Interviewer: The target is a FAS1-like dehydratase domain-containing protein from Alphaproteobacteria.

Target sequence: MRTRPVSYPVEKGRIAFFCDVVGETNPIHFDEAAARKAGFATIVAPPTFPMVIDLETTNAAKRLGFTPVFDLVRCDLRYLLHGTERYEYSGHLLAGDEITITHEVLGFEDKKGGALELCHLRASLTHAERGEVVAIRRTLVHRLA

Starting binder: MKFKELEKDVEYFEDKPISPENLIYLIVALHLALKKMKVGEDVREIIVFFKGEKEIIATVFNGEVVEVTKEEVEEVIKKFLKR

Predicted starting complex, target first:
Amino acid sequence: MRTRPVSYPVEKGRIAFFCDVVGETNPIHFDEAAARKAGFATIVAPPTFPMVIDLETTNAAKRLGFTPVFDLVRCDLRYLLHGTERYEYSGHLLAGDEITITHEVLGFEDKKGGALELCHLRASLTHAERGEVVAIRRTLVHRLA
Amino acid sequence: MKFKELEKDVEYFEDKPISPENLIYLIVALHLALKKMKVGEDVREIIVFFKGEKEIIATVFNGEVVEVTKEEVEEVIKKFLKR
């Protein structure tokens, strides 16, 4: 099971706002000259920015009438808990990048005699020319009892 | 502390429901964990899990554990709101 692709433009203003929220001040995330001096082509998003992309594109998917990943796994959100998240990086996200995100259901696993169901997900953040830049492996916990 | 030892505790995260508040805490906690890691330019892997309601016990990078507390997350949010 796989979600429909959603595109996300990585905008420098969004990066700056996110950095303000999380208290990040490194000039490579704000200033093109500083980023180029540090070896990046332009302003770079911090490694935590993929989570912003995931959240914003989930909302965008709903507005487009696409099935969000939570509906694919048929979980009751009242009993859905965060488990683990694993971020795997193959490159950097830069201001001006156009990123496509897709989610895939990897499988399910029972715990505590079926009282908990684990749902394993993979999100792919892909650039058309550079390929997959970030993968997010996520485990959600669905409480069944 | 190793991730495998904490992985047993991760199976007890039943009290961390999906909510906007917990997502905000997750985002800030993840970023604070990255700042505590001496990762330089080559961040390859971050693993995050919860223990207890709104408490983020550990994140794991390359098998090492970095802990971020609720109080640390709240301090970051508080500073942002004063801007």
């Amino acid at each position: 099971m796989r979600t429909r692709p959603v595109s996300y433009p990585v905008e420098k203003g969004r990066i700056a706002f996110f950095c303000d929220v999380v208290g990040e001040t490194n000039p490579i995330h704000f200033d093109e000259a500083a980023a180029r001096k540090a070896g990046f082509a332009t302003i770079v998003a911090p490694p935590t920015f993929p989570m912003v992309i995931d959240l914003e594109t989930t909302n965008a998917a709903k507005r487009l009438g696409f099935t969000p990943v939570f509906d694919l796994v048929r979980c009751d959100l009242r009993y859905l808990l965060h488990g683990t998240e694993r971020y795997e990086y193959s490159g950097h996200l830069l201001a001006g990048d156009e990123i496509t995100i897709t989610h895939e259901v990897l499988g399910f696993e029972d715990k505590k005699g079926g009282a908990l169901e684990l749902c394993h997900l993979r999100a792919s953040l892909t650039h058309a020319e550079r390929g997959e830049v970030v993968a997010i492996r996520r485990t959600l916990v669905h409480r069944l009892a | 502390m190793k991730f495998k030892e904490l992985e047993k505790d991760v199976e007890y995260f039943e009290d961390k429901p999906i909510s906007p508040e917990n997502l905000i805490y997750l985002i800030v906690a993840l970023h604070l964990a990255l700042k505590k890691m001496k990762v330089g330019e080559d961040v390859r892997e971050i693993i995050v899990f919860f223990k207890g309601e709104k408490e983020i016990i550990a994140t794991v990078f390359n098998g090492e554990v970095v802990e971020v507390t609720k109080e640390e997350v709240e301090e970051v949010i508080k500073k942002f709101l004063k801007r």

Designer: All structures and binding effects here are computed predictions; none is measured.

Interviewer: What does Y12->N/L23->K/L30->F do to the binder's first two helices?

Designer: It is predicted to be beneficial and becomes the parent, the design that further substitutions build on. N12 gains a hydrogen bond to target K112. K23 trades leucine's contact with target H82 for salt bridges to D54 and E85, despite nearby R138. F30 keeps target T48 and Y87 and adds M51. The trial cannot apportion the credit.

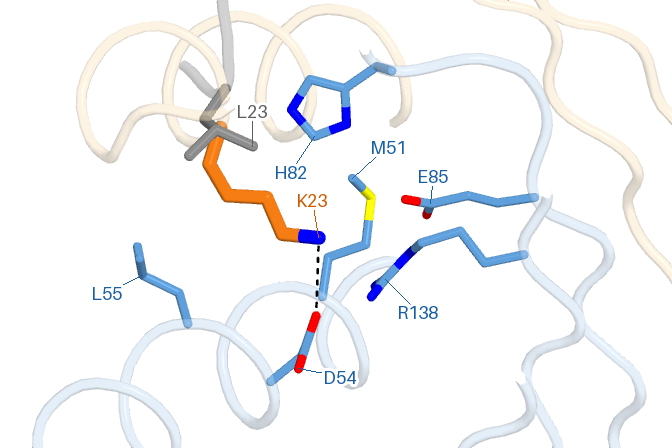
L23->K, old side chain gray and new orange, with target M51, D54, E85 and R138 in blue. In every panel, a dashed line is a polar contact in that particular model; only those that persist from model to model count as bonds in the text.

Interviewer: What about E14->Q, in a binder loop?

Designer: The prediction is neutral, so the parent stays. Either side chain only grazes target R143, so the charge probably matters little.

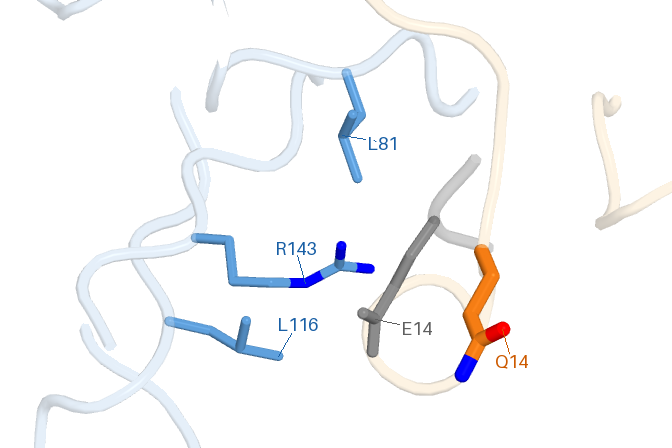
E14->Q with target L81 and R143.

Interviewer: And F50->Y, on the binder's strand?

Designer: This too is predicted to be neutral and is not kept. The hydroxyl adds a hydrogen bond to target E85, while packing against target G83 is lost.

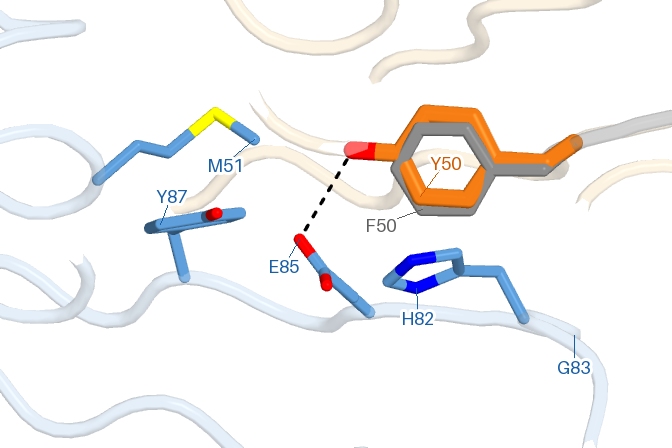
F50->Y with target H82, G83 and E85.

Interviewer: How does H31->Q fare in the binder's second helix?

Designer: It is predicted to be strongly deleterious. Glutamine keeps the hydrogen bonds to target E24 and T48 but no longer nestles against E24 and P46. Backbone bonds to target L80 and H82 also disappear. Histidine's shape seems to matter beyond its hydrogen bonding.

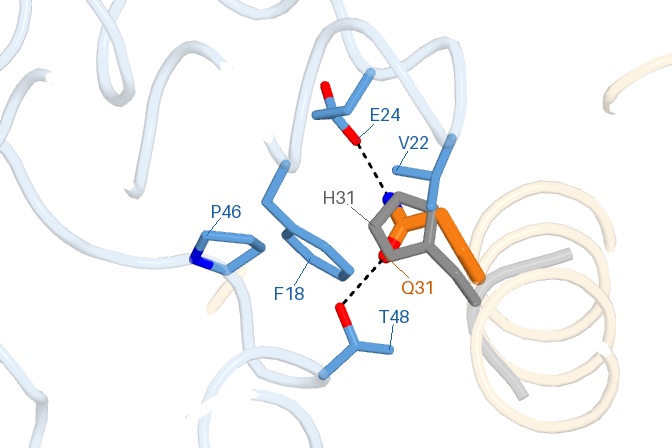
H31->Q with target E24, P46 and T48.

Interviewer: What about reverting with F30->L in that helix?

Designer: That is predicted to be deleterious, so F30 stays. Leucine reaches target T48 and M51 but not Y87, suggesting that the larger, aromatic side chain spans this patch better.

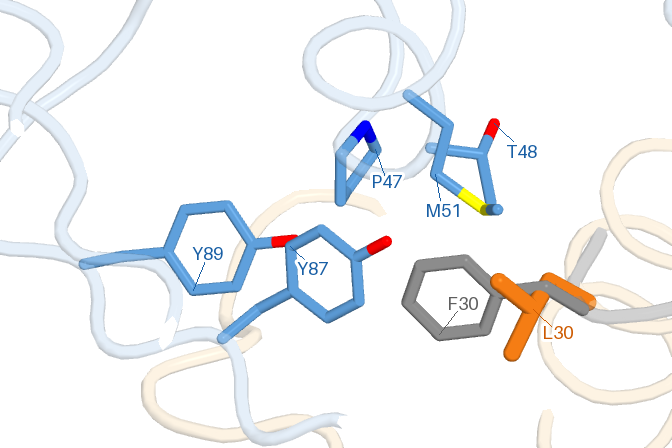
F30->L with target T48, M51 and Y87.

Interviewer: And K23->Q/H31->Y/K35->M, all in the same helix?

Designer: The combination is predicted to be strongly deleterious. No reliable bound arrangement emerges, so new contacts cannot explain it. It removes H31 along with the lysines that pair with target D54, E85 and E24.

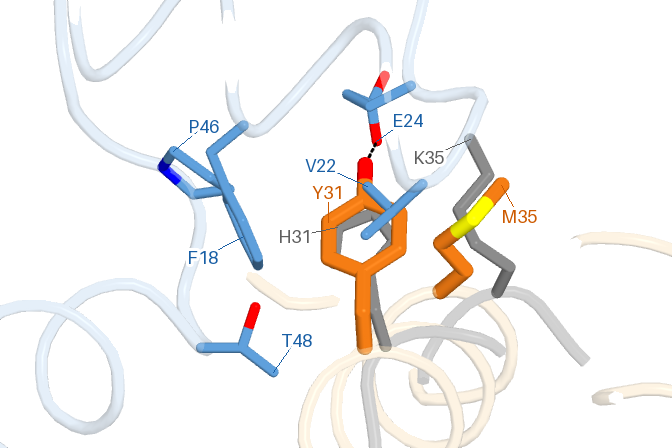
H31->Y/K35->M with target V22, E24 and T48.

Interviewer: What comes of E11->I/E41->D/F50->L, in the binder's first helix, a loop and the strand?

Designer: Together they are predicted to be deleterious. Position 11 moves from target K111 to L118, the shorter D41 loses target I28, and L50 loses target G83 and E85, including the backbone bond to G83. Any of these could contribute.

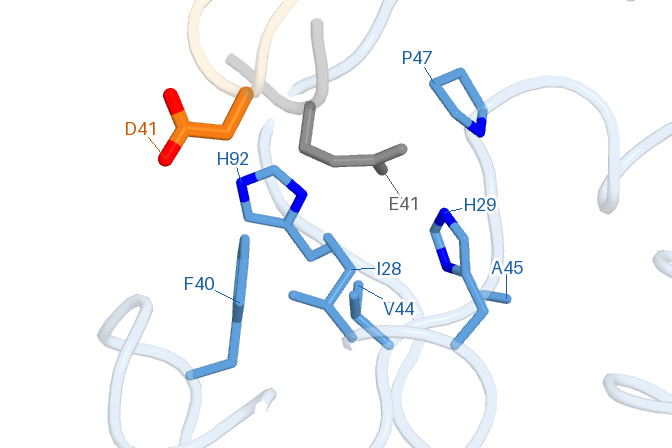
E41->D with target I28 and F40.

Interviewer: And K16->F, in a binder loop?

Designer: It is predicted to be beneficial and joins the parent. Like lysine, phenylalanine lies against target H82 and shares a backbone bond with it. Neighboring binder D15 gains contact with target L81 and a salt bridge to R143, so the ring may seat the loop better.

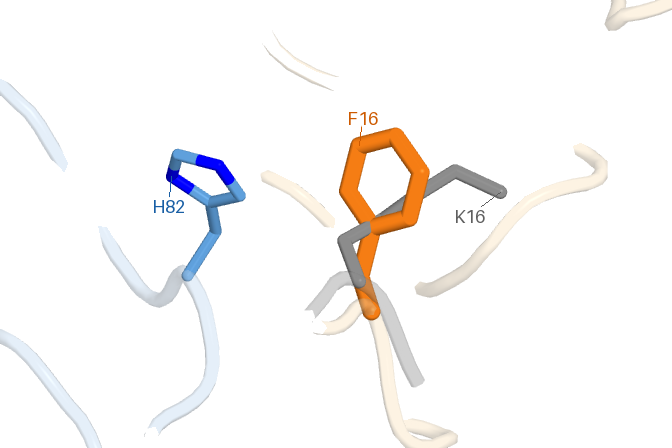
K16->F with target H82.

Interviewer: What about K23->Y/I24->Y/G40->A, in the binder's second helix and a loop?

Designer: The predicted effect is deleterious. Y23 hydrogen-bonds to target D54 and R138 but forfeits the D54 salt bridge. Y24 rests more fully on target L55, while position 40 loses a faint touch on target P47. The lost charge is a plausible cause, though not isolated.

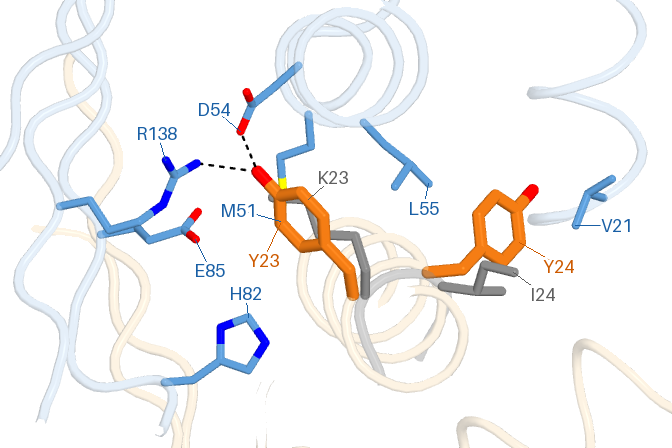
K23->Y/I24->Y with target D54, L55 and R138.

Interviewer: How does the binder take H31->W?

Designer: Tryptophan is predicted to be strongly deleterious. It reaches target G23 but loses E24, P46 and the hydrogen bond to T48. The larger ring apparently cannot reproduce histidine's fit.

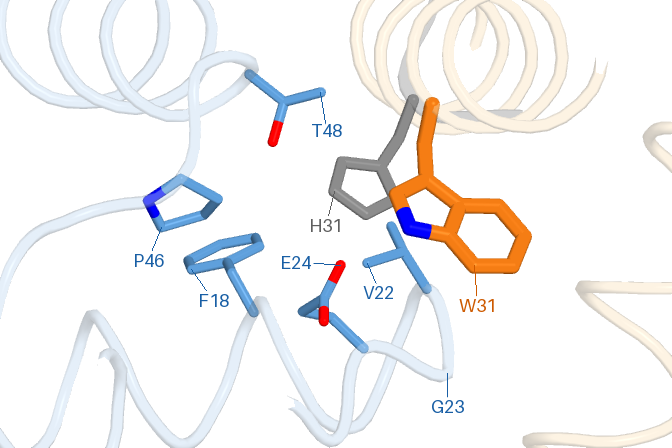
H31->W with target G23, E24, P46 and T48.

Interviewer: And F80->E, in the binder's third helix?

Designer: It is predicted to be deleterious. Phenylalanine covers target F17, D20 and V21; glutamate retains only V21. An acid probably suits this hydrophobic patch poorly, especially beside D20.

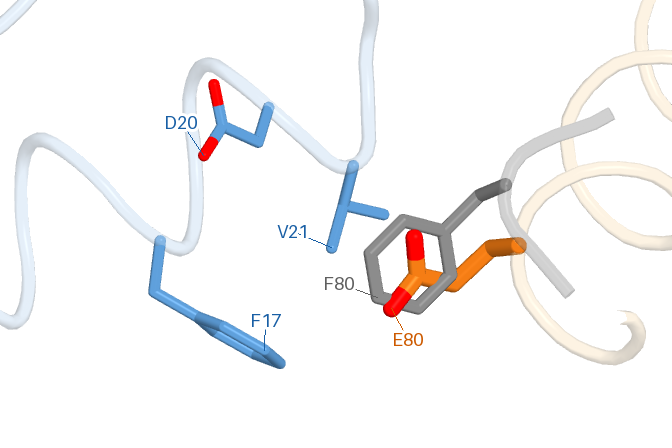
F80->E with target F17, D20 and V21.

Interviewer: What does F50->S do on the binder's strand?

Designer: Serine is predicted to be beneficial and is carried forward. It gives up packing against target G83, T84 and E85 but keeps H82 and the G83 backbone bond. Elsewhere, binder E7 pairs with target R86, binder F13 meets target G83, and binder L26 meets target M51. A small side chain may let its surroundings settle closer.

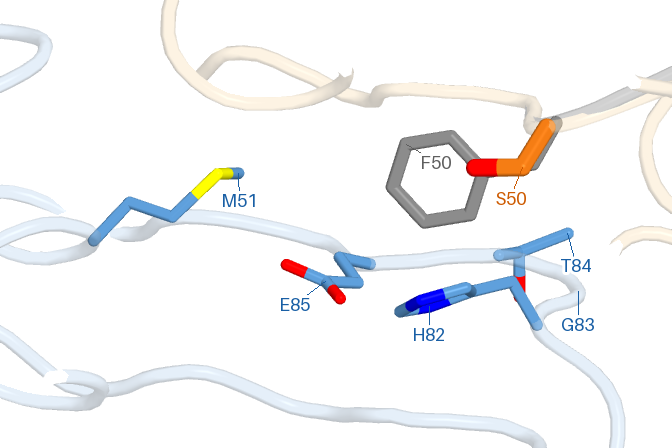
F50->S with target H82, G83, T84 and E85.

Interviewer: And R44->E/V48->I/S50->F, on and just before that strand?

Designer: This set is predicted to be deleterious. E44 and I48 preserve the contacts with target Y89, E85 and Y87. F50 regains its broader packing, but binder V10, E11 and F13 lose contacts. The returning bulk may contribute, though the substitutions cannot be separated here.

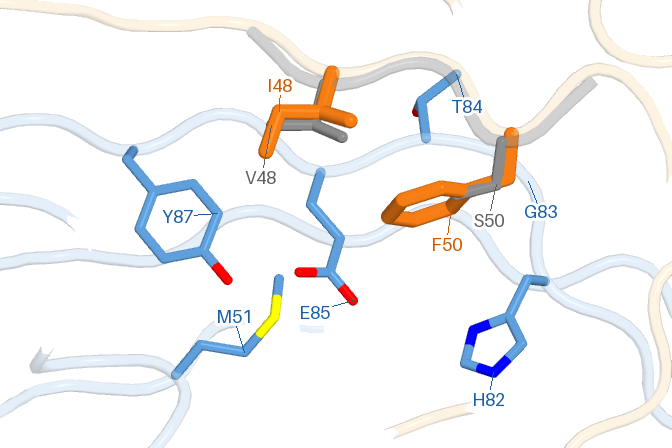
V48->I/S50->F with target H82, G83, E85 and Y87.

Interviewer: What about R44->E alone?

Designer: By itself it is predicted to be deleterious, so F50 need not explain the previous trial. The backbone bond to target Y89 persists, and the contacts do not account for the result.

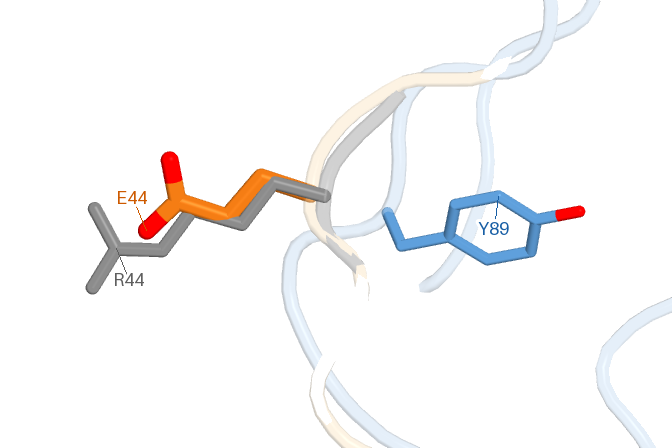
R44->E with target Y89.

Interviewer: How about E14->P/D15->G/E45->S, in a binder loop and the strand?

Designer: These are jointly predicted to be deleterious. G15 loses the salt bridge to target R143, and S45 the one to target R86. New hydrogen bonds, from P14's backbone to target R143 and from S45 to target R86 and E88, apparently do not compensate.

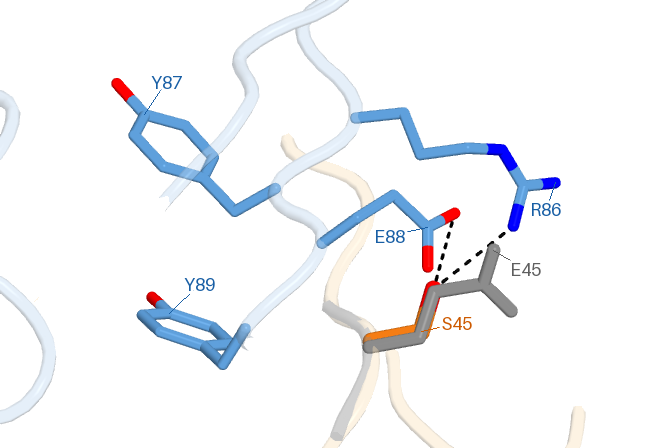
E45->S with target R86 and E88.

Interviewer: And I47->K, further along the strand?

Designer: Lysine is predicted to be deleterious. It lies against target R86 as isoleucine does, but brings a positive charge that probably repels the arginine.

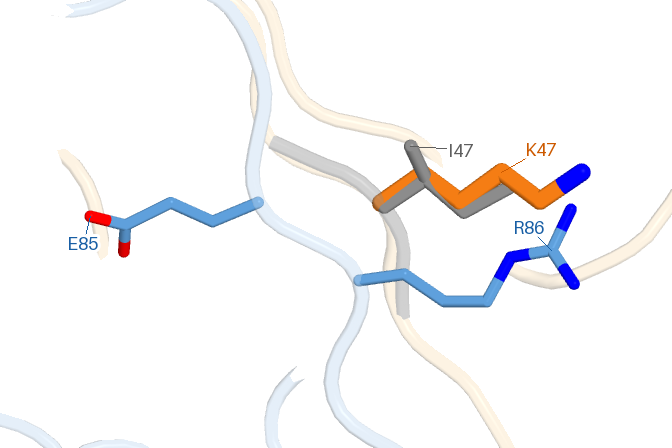
I47->K with target E85 and R86.

Interviewer: What happens with E11->F/H31->N/E45->K, across the binder's helices and strand?

Designer: The prediction is strongly deleterious. F11 and K45 lose the salt bridges to target K111 and R86, respectively. N31 holds target V22 and T48 but loses E24 and P46. That echoes the other H31 substitutions, without isolating asparagine's share.

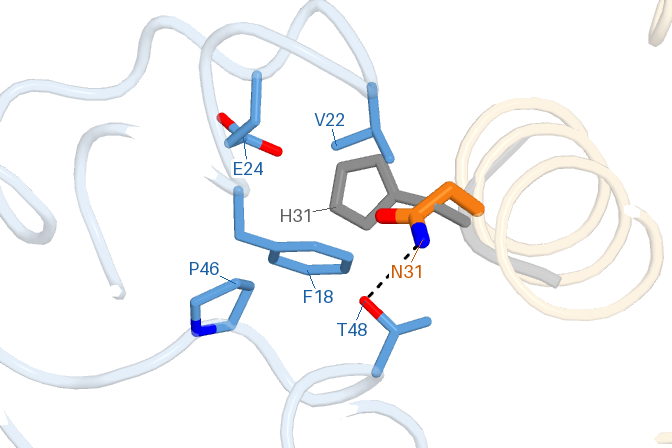
H31->N with target V22, E24, P46 and T48.

Interviewer: And L26->G, in the binder's second helix?

Designer: Glycine is predicted to be deleterious. Leucine sits against target M51 and H82, whereas glycine only brushes M51, and nearby binder K23, I27 and S50 lose contacts too. Glycine may also loosen the helix.

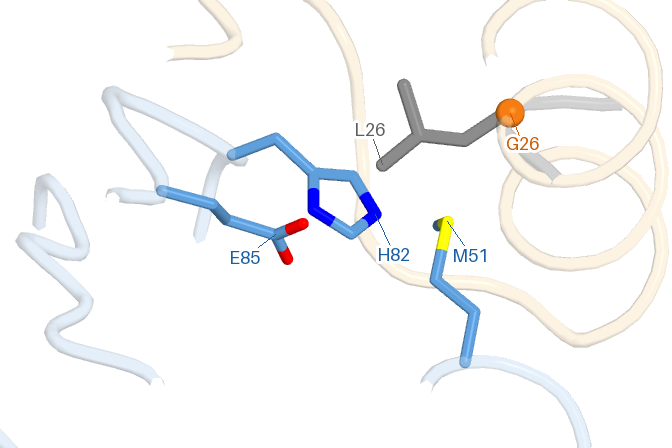
L26->G with target M51 and H82.

Interviewer: Which design is best overall?

Designer: The one carrying Y12->N/K16->F/L23->K/L30->F/F50->S, a set predicted to be strongly beneficial relative to the start, with a confidently modelled interface.

Final binder: MKFKELEKDVENFEDFPISPENKIYLIVAFHLALKKMKVGEDVREIIVFSKGEKEIIATVFNGEVVEVTKEEVEEVIKKFLKR

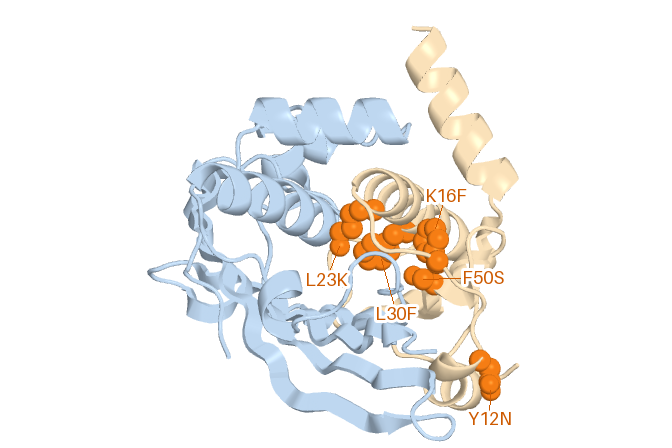
The final complex, target pale blue and binder pale orange, with substituted side chains as orange spheres.

Interviewer: What does this target want from a binder?

Designer: The predictions favor backbone pairing along target L80 to Y89, through binder positions 16, 18, 44, 46, 48 and 50, with phenylalanine at 16 and a small serine at 50. Alongside, hydrophobic binder L26, I27 and aromatic F30 cover the area around target M51, while binder F80 covers target F17 and V21. Binder H31 looks least replaceable, combining a snug fit with hydrogen bonds to target E24 and T48.

They also favor complementary charges: binder K23 near target D54 and E85, and binder E11, D15 and E45 facing target K111, R143 and R86, although that evidence comes from combined substitutions. On the binder, they argue against replacing H31, shrinking positions 26 or 30, putting glutamate at 44 or 80, and placing a positive charge at 47 beside target R86.